# Side-chain replacements in a minibinder against an Acetobacteraceae lysozyme

The surface covered by the binder was a patch of helices and loops on a lysozyme from Acetobacteraceae. It mixed small polar side chains and charged groups with a leucine and a tryptophan. The binder was a helical miniprotein of 70 residues.

Target sequence: MMSILVTSMTSSDLDQAVSLICSFEGFRSRPYADVTGTPTVGYGSTYWHGQRVTLTSPESVNEGEAREAVAEEAQRVMTALKSSVRASLAPNQWAALTSFAYNVGLSACLDSTLVRLVNEQQLDKAADQFLLWDKSKGQVIQGLLNRRKAERALFLGNANV

Starting binder sequence: DELEEYREKMRKARASGDPELAEDLEYYFEEYQAAKRRLEAAGDSPAADPEEGDYYQYRDQYRALLRKLQ

Computed backbone of the complex, before any changes:
């Protein structure tokens, strides 16, 4: 009870989502290839100023701009989740879903067994579904697994252990 | 059907210049089909519950890859 109440009272759903996304994306001022080979900049942005990021872009991005870009995209993702998910969720649960959808893709998230279980009010089973999204190129990626564990913990109300 | 869709997406994955995307697509398609066959082989058994196995796990992963190849 106490941990869930403290988490729910301390941050908005968007603030929690942005913090979680940024914590796992890390900040890079110049373009790089992420673990899946995708050109990326800032806090995991694959688009910048409306253009797809390329590894040859000479521009350096500001950390504040990068965080604002995450917030804008996370807001769009969260708005779509709230319009499509048919369950009433707490702010930490919206944040966990938003971080997940930001990473795996909104359409993939909405079509997932995770969201189906959320809609069916089977939240404990839904939380376990995060852990299954831990692979790239057919192999477990420890960074993805760590992120899924953090998203599951946030969803269950076990923030900050 | 699913096989025809898989073949189309595999062509796109190979044309993308990312051979590991094609490896992922093949892996998850095969695992998804294997899970489906296990459910079909279980027939009327209570153990044929797709919620209790890996059917949805592999279906979800496979479908997520298909969306990347739209």
């Amino acid at each position: 009870m106490m941990s869930i109440l403290v988490t729910s009272m301390t941050s908005s759903d968007l603030d929690q989502a942005v913090s979680l996304i940024c914590s796992f994306e890390g900040f890079r001022s110049r373009p790089y290839a992420d673990v899946t080979g995708t050109p990326t900049v800032g806090y995991g942005s694959t688009y910048w100023h409306g253009q797809r990021v390329t590894l040859t872009s000479p521009e350096s991005v500001n950390e504040g701009e990068a965080r604002e870009a995450v917030a804008e995209e996370a807001q769009r993702v969260m708005t779509a989740l709230k319009s499509s998910v048919r369950a009433s969720l707490a702010p930490n649960q919206w944040a966990a879903l938003t971080s997940f959808a930001y990473n795996v893709g909104l359409s993939a998230c909405l079509d997932s067994t995770l969201v189906r279980l959320v809609n069916e009010q089977q939240l404990d089973k839904a939380a376990d579904q995060f852990l299954l999204w831990d692979k790239s190129k057919g192999q477990v990626i420890q960074g993805l697994l760590n992120r899924r564990k953090a998203e599951r913990a946030l969803f269950l109300g076990n923030a900050n252990v | 059907d699913e096989l025809e869709e898989y073949r189309e997406k595999m062509r796109k994955a190979r044309a993308s210049g990312d051979p590991e995307l094609a490896e992922d697509l093949e892996y998850y398609f095969e695992e998804y089909q294997a899970a489906k066959r296990r459910l079909e082989a279980a027939g009327d058994s209570p153990a044929a519950d797709p919620e209790e196995g890996d059917y949805y796990q592999y279906r979800d992963q496979y479908r997520a890859l298909l969306r990347k190849l739209q």

The target's helices contributed S107, A108, D111, T113, R116, Q129 and L132 to the patch, and its loops contributed T36, S112, W133 and K135 through G138. All structures and outcomes here were computed rather than measured.

Each candidate was compared with the baseline, meaning the best design up to that point. The starting design could not be placed reliably on the target, so its contacts were unknown.

## Q57W

The first candidate exchanged Q57 in the binder's third helix for a bulky tryptophan. It ranked lower than the baseline. Its position on the target was also uncertain, so no contact could explain the result, and Q57 stayed.

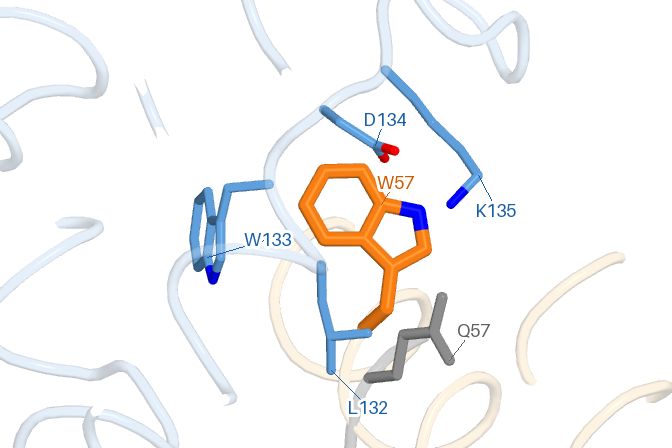
Q57W with target L132, W133, D134 and K135, showing the old side chain in gray, the new one in orange and target residues in blue. Each close-up shows one of several predicted models, with close polar atoms joined by dashes; the text counts only contacts that most of the models share.

## K12V and Y56E

Valine replaced K12 in the binder's first helix, and glutamate replaced Y56 in the third. Predicted affinity decreased, and both were dropped. The complex remained ill defined, and the effects of the two replacements could not be separated.

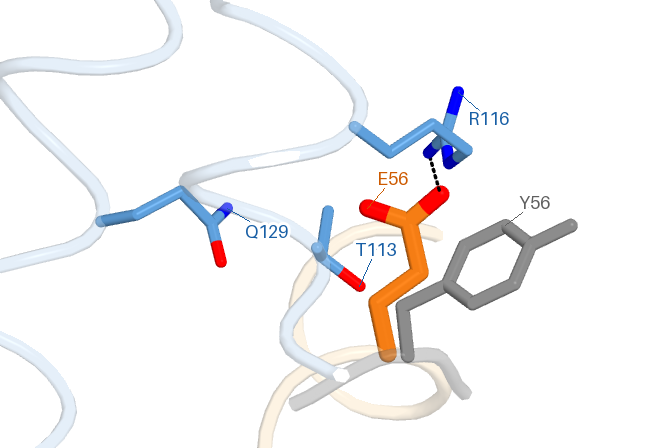
Y56E with target T113, R116 and Q129.

## E51D

This replacement shortened the binder's loop residue E51 by one methylene while keeping its charge. The candidate scored below the baseline and was set aside, with no dependable interface to show why.

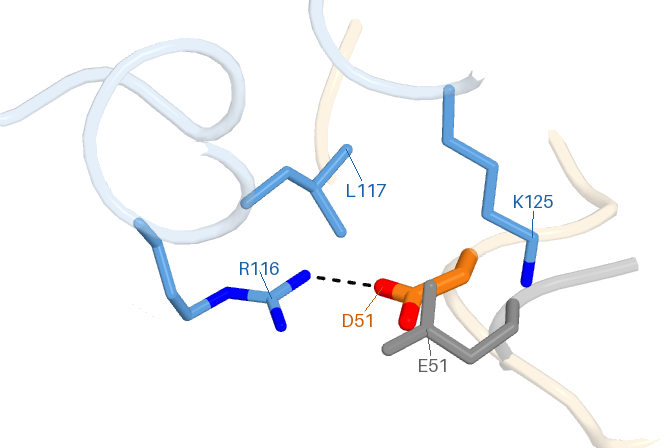
E51D with target R116, L117 and K125.

## Q61M

In the binder's third helix, the amide of Q61 gave way to a flexible, nonpolar methionine. The change was predicted to diminish binding. The binder's placement stayed unresolved, and glutamine was retained.

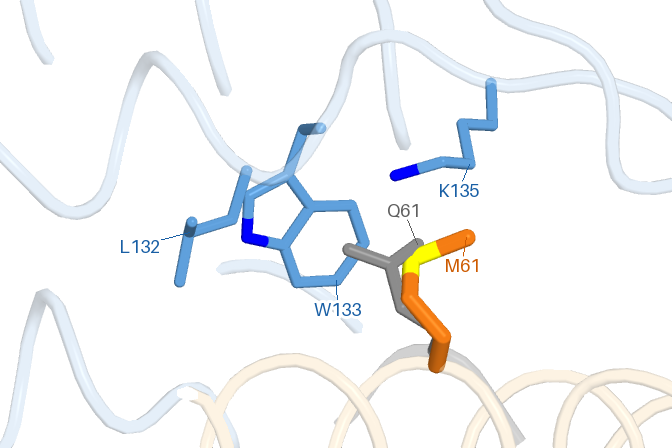
Q61M with target L132, W133 and K135.

## D60P and R67E

Two replacements came together in the binder's third helix: proline for D60 and a charge reversal at R67. The pair ranked lower and was discarded. No trustworthy contacts emerged. Proline may have disturbed the helix, since it lacks a backbone amide hydrogen, but its effect was not isolated.

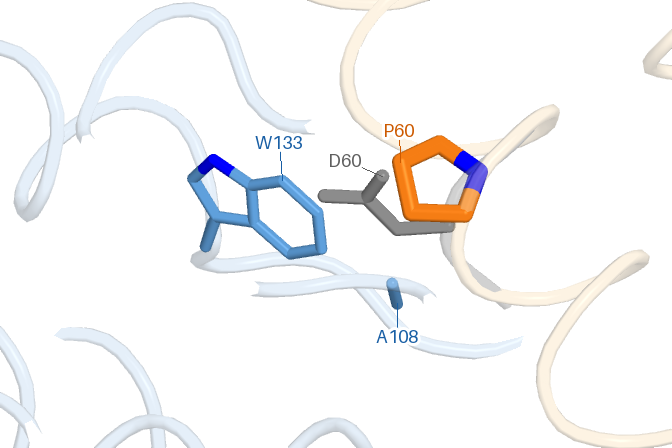
D60P with target A108 and W133, the old binder laid onto the new pose.

## D49E

The binder's loop residue D49 was lengthened to glutamate, preserving its charge. Predicted affinity decreased, so aspartate stayed. The modelled complex was too uncertain to suggest a cause.

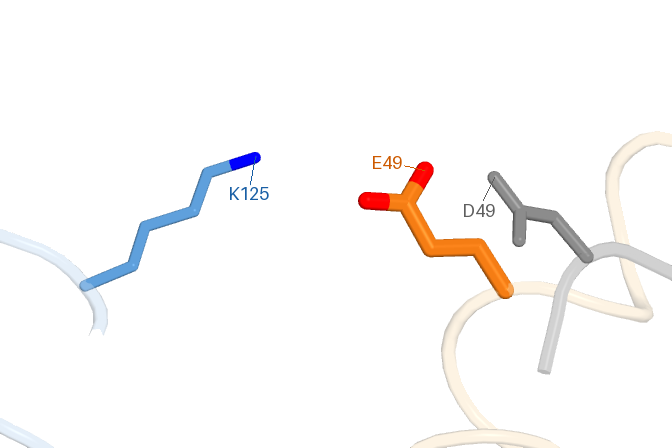
D49E with target K125.

## Q61I

Binder Q61 was next replaced by the branched, nonpolar isoleucine. This candidate scored below the baseline and again lacked a settled position. Taken with methionine, it suggested that added hydrophobicity alone did not help here.

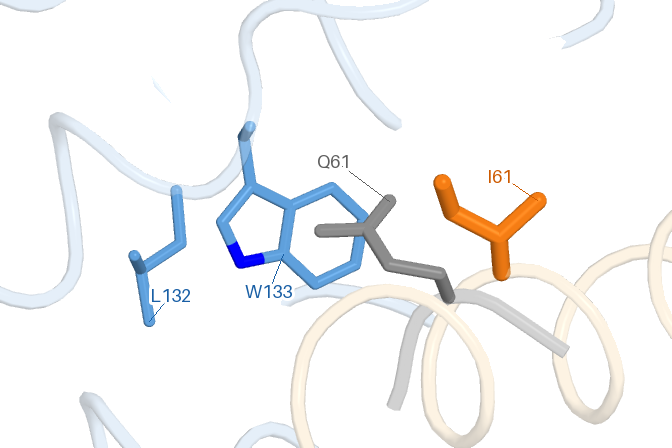
Q61I with target L132 and W133.

## R63I

Isoleucine took the place of R63, removing a positive charge from the binder's third helix. The replacement was predicted to destabilize the complex and was not kept. No reliable contacts were available to interpret it.

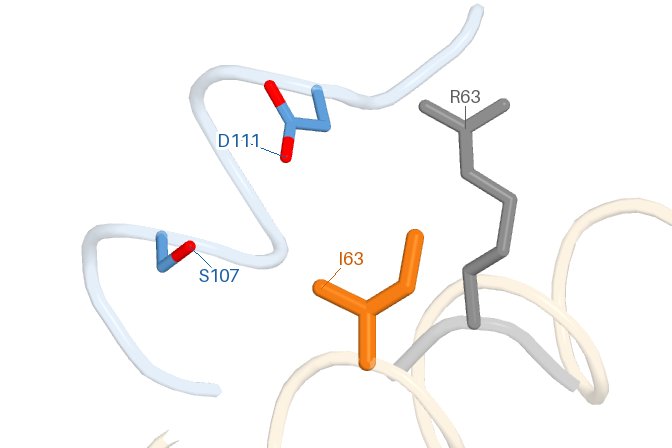
R63I with target S107 and D111.

## Y56W and A64E

This candidate enlarged the binder's aromatic Y56 and put an acid in place of A64, both in the third helix. It ranked lower, leaving the starting design as the baseline. Its placement was doubtful, and neither replacement could be blamed individually.

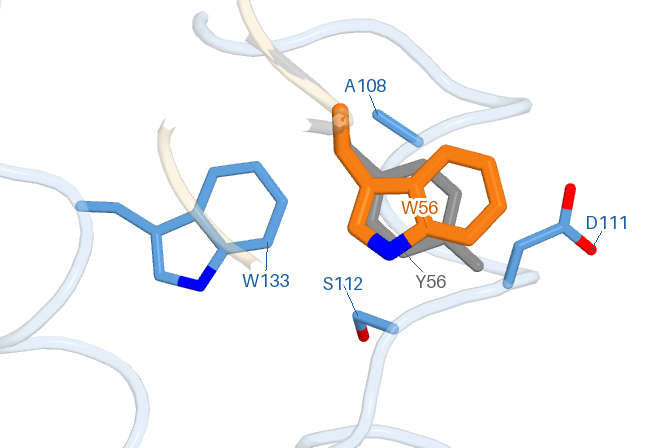
Y56W with target A108, D111, S112 and W133, the old binder laid onto the new pose.

## D60Y

The binder's small, acidic D60 became a large, aromatic tyrosine. This was predicted to diminish binding, and aspartate remained. Without a defined interface, the reason was unclear.

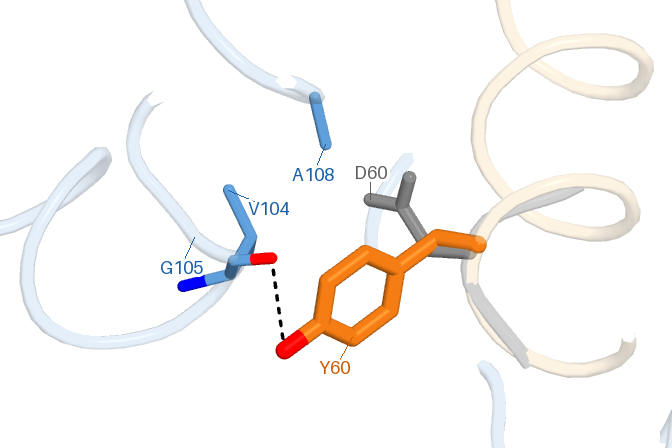
D60Y with target V104, G105 and A108, the old binder laid onto the new pose.

## R67N

Near the end of the binder's third helix, R67, whose contacts were unknown, became a shorter, neutral asparagine. Predicted affinity increased, and this candidate became the baseline.

The binder now took up a well-defined position, with N67 resting against target S107. A compact polar side chain may have fitted beside that serine more easily than the long, charged arginine.

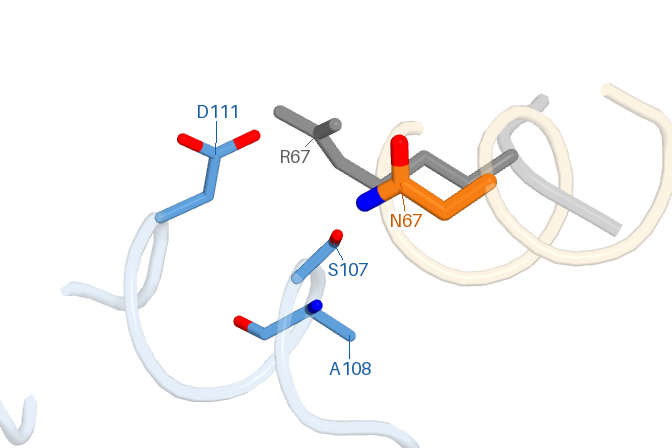
R67N with target S107, A108 and D111.

## E20H and D24E

Both replacements lay in the binder's second helix. E20 had only grazed target K137, while D24 had hydrogen-bonded to target S136 and the backbone of K137. The candidate scored above the baseline, and both replacements were carried forward.

H20 made no lasting contact with the target. E24 kept the bond to the K137 backbone and lay against S136 and K137, although the S136 hydrogen bond was absent in this model. The longer acid may have fitted the loop better, but neither replacement was tested alone.

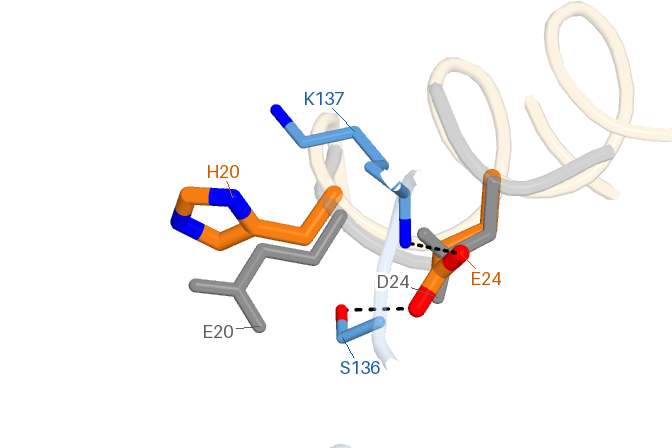
D24E and E20H with target S136 and K137.

## D60Q

Glutamine replaced binder D60, which had nestled against target S112, T113 and W133 and hydrogen-bonded to both the side chain and the backbone of T113. The candidate ranked far lower and was discarded.

The binder could no longer be placed with confidence. A short carboxylate can accept hydrogen bonds from a backbone amide and a neighboring hydroxyl together, and the longer, neutral glutamine probably could not reproduce that arrangement. The earlier proline and tyrosine results were consistent with a preference for aspartate.

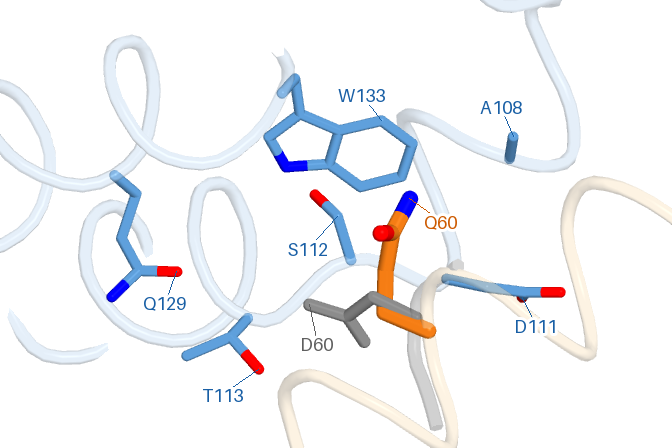
D60Q with target D111, S112, T113 and W133, the variant laid onto the earlier design's pose.

## Y56E

Binder Y56, which had leaned on target T113, was changed to glutamate, this time alone. The replacement was predicted to destabilize the complex, so tyrosine stayed.

E56 still touched T113 and formed a salt bridge with target R116, but binder E51 lost its own bridge to that arginine. Binder R59 also traded a hydrogen bond to the backbone of target D111 for one to T113. The new acid apparently took over an existing partner while giving up the aromatic ring, which illustrated why a new salt bridge need not be a net gain.

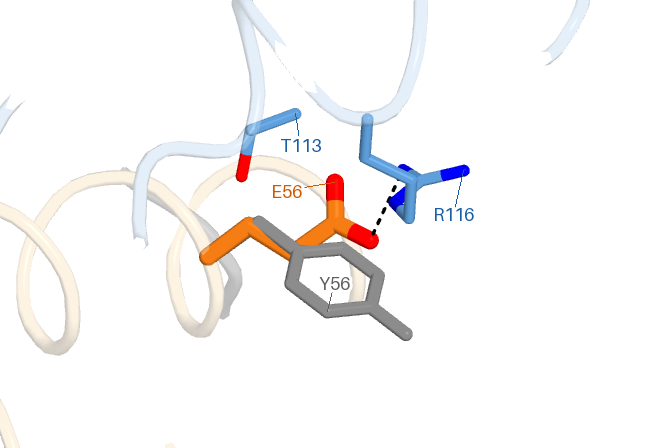
Y56E with target T113 and R116.

## N67H

Histidine replaced binder N67, which had rested against target S107. Predicted affinity increased greatly, and the candidate became the baseline.

H67 kept the S107 contact and added a hydrogen bond to target D111, while binder R59 lost its bond to the D111 backbone. The imidazole ring probably reached the acid better than asparagine did, without the length and flexibility of the original arginine.

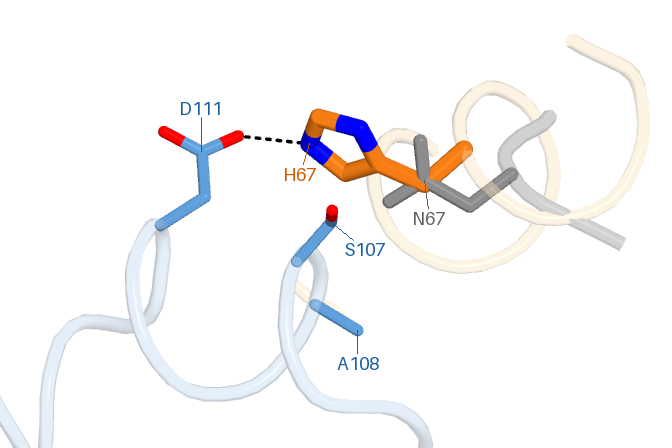
N67H with target S107, A108 and D111.

## Q61A

Binder Q61, which had lain against target W133, was trimmed to alanine. The candidate scored far below the baseline and was dropped.

The complex lost its defined arrangement, plausibly because a methyl group was too small to cover the tryptophan. Methionine and isoleucine had also ranked lower in the starting design, so glutamine's shape or polarity may have mattered along with its size.

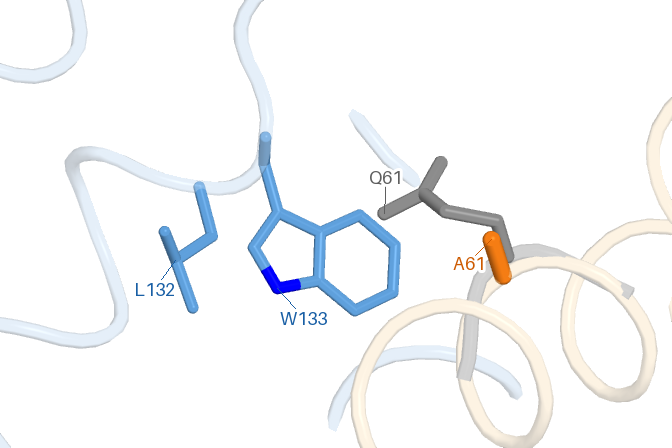
Q61A with target L132 and W133, the variant laid onto the earlier design's pose.

## The design with E20H, D24E and R67H

The overall best design carried E20H, D24E and R67H, the last reached by way of asparagine. It ranked far higher than the start and had a confidently predicted interface.

Final binder sequence: DELEEYREKMRKARASGDPHLAEELEYYFEEYQAAKRRLEAAGDSPAADPEEGDYYQYRDQYRALLHKLQ

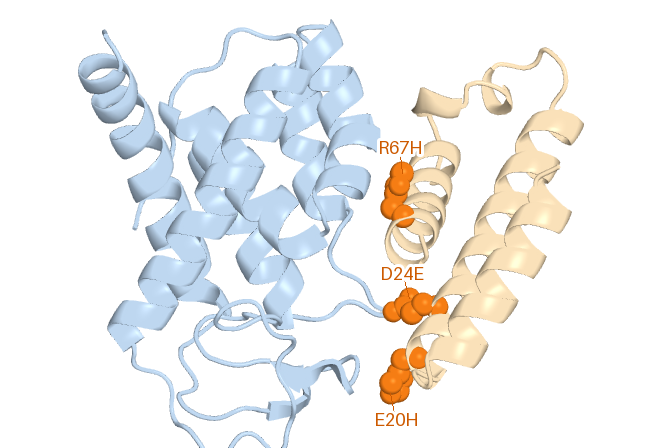
The whole final complex, with the target in pale blue, the binder in pale orange and the side chains that differ from the start as orange spheres.

## What the predictions favored against this target

The binder's third helix carried much of the interface. The predictions favored a short acid at D60 to hydrogen-bond with target T113, glutamine at Q61 against target W133, and histidine at H67 beside target S107 and D111. They also favored tyrosine over glutamate at Y56, leaving target R116 to pair with E51 in the binder's loop. Binder Q57 met target L132, binder A64 met W133, and binder R63 formed a salt bridge with D111.

The second helix held the target's loop from S136 to G138. In the final model, binder E23 formed a salt bridge with K137, and binder E24 hydrogen-bonded to S136 and the K137 backbone. Binder Y27 and Y28 lay along the loop, with Y28 bonding to the G138 backbone. None of these positions was varied alone, so the case for acids and aromatics there rested mainly on modelled contacts.

The predictions most strongly disfavored exchanging binder D60 for glutamine and shrinking Q61 to alanine. They also weighed against a competing acid near target R116, and gave no support to the hydrophobic or aromatic replacements tried at binder positions 57, 60, 61 and 63.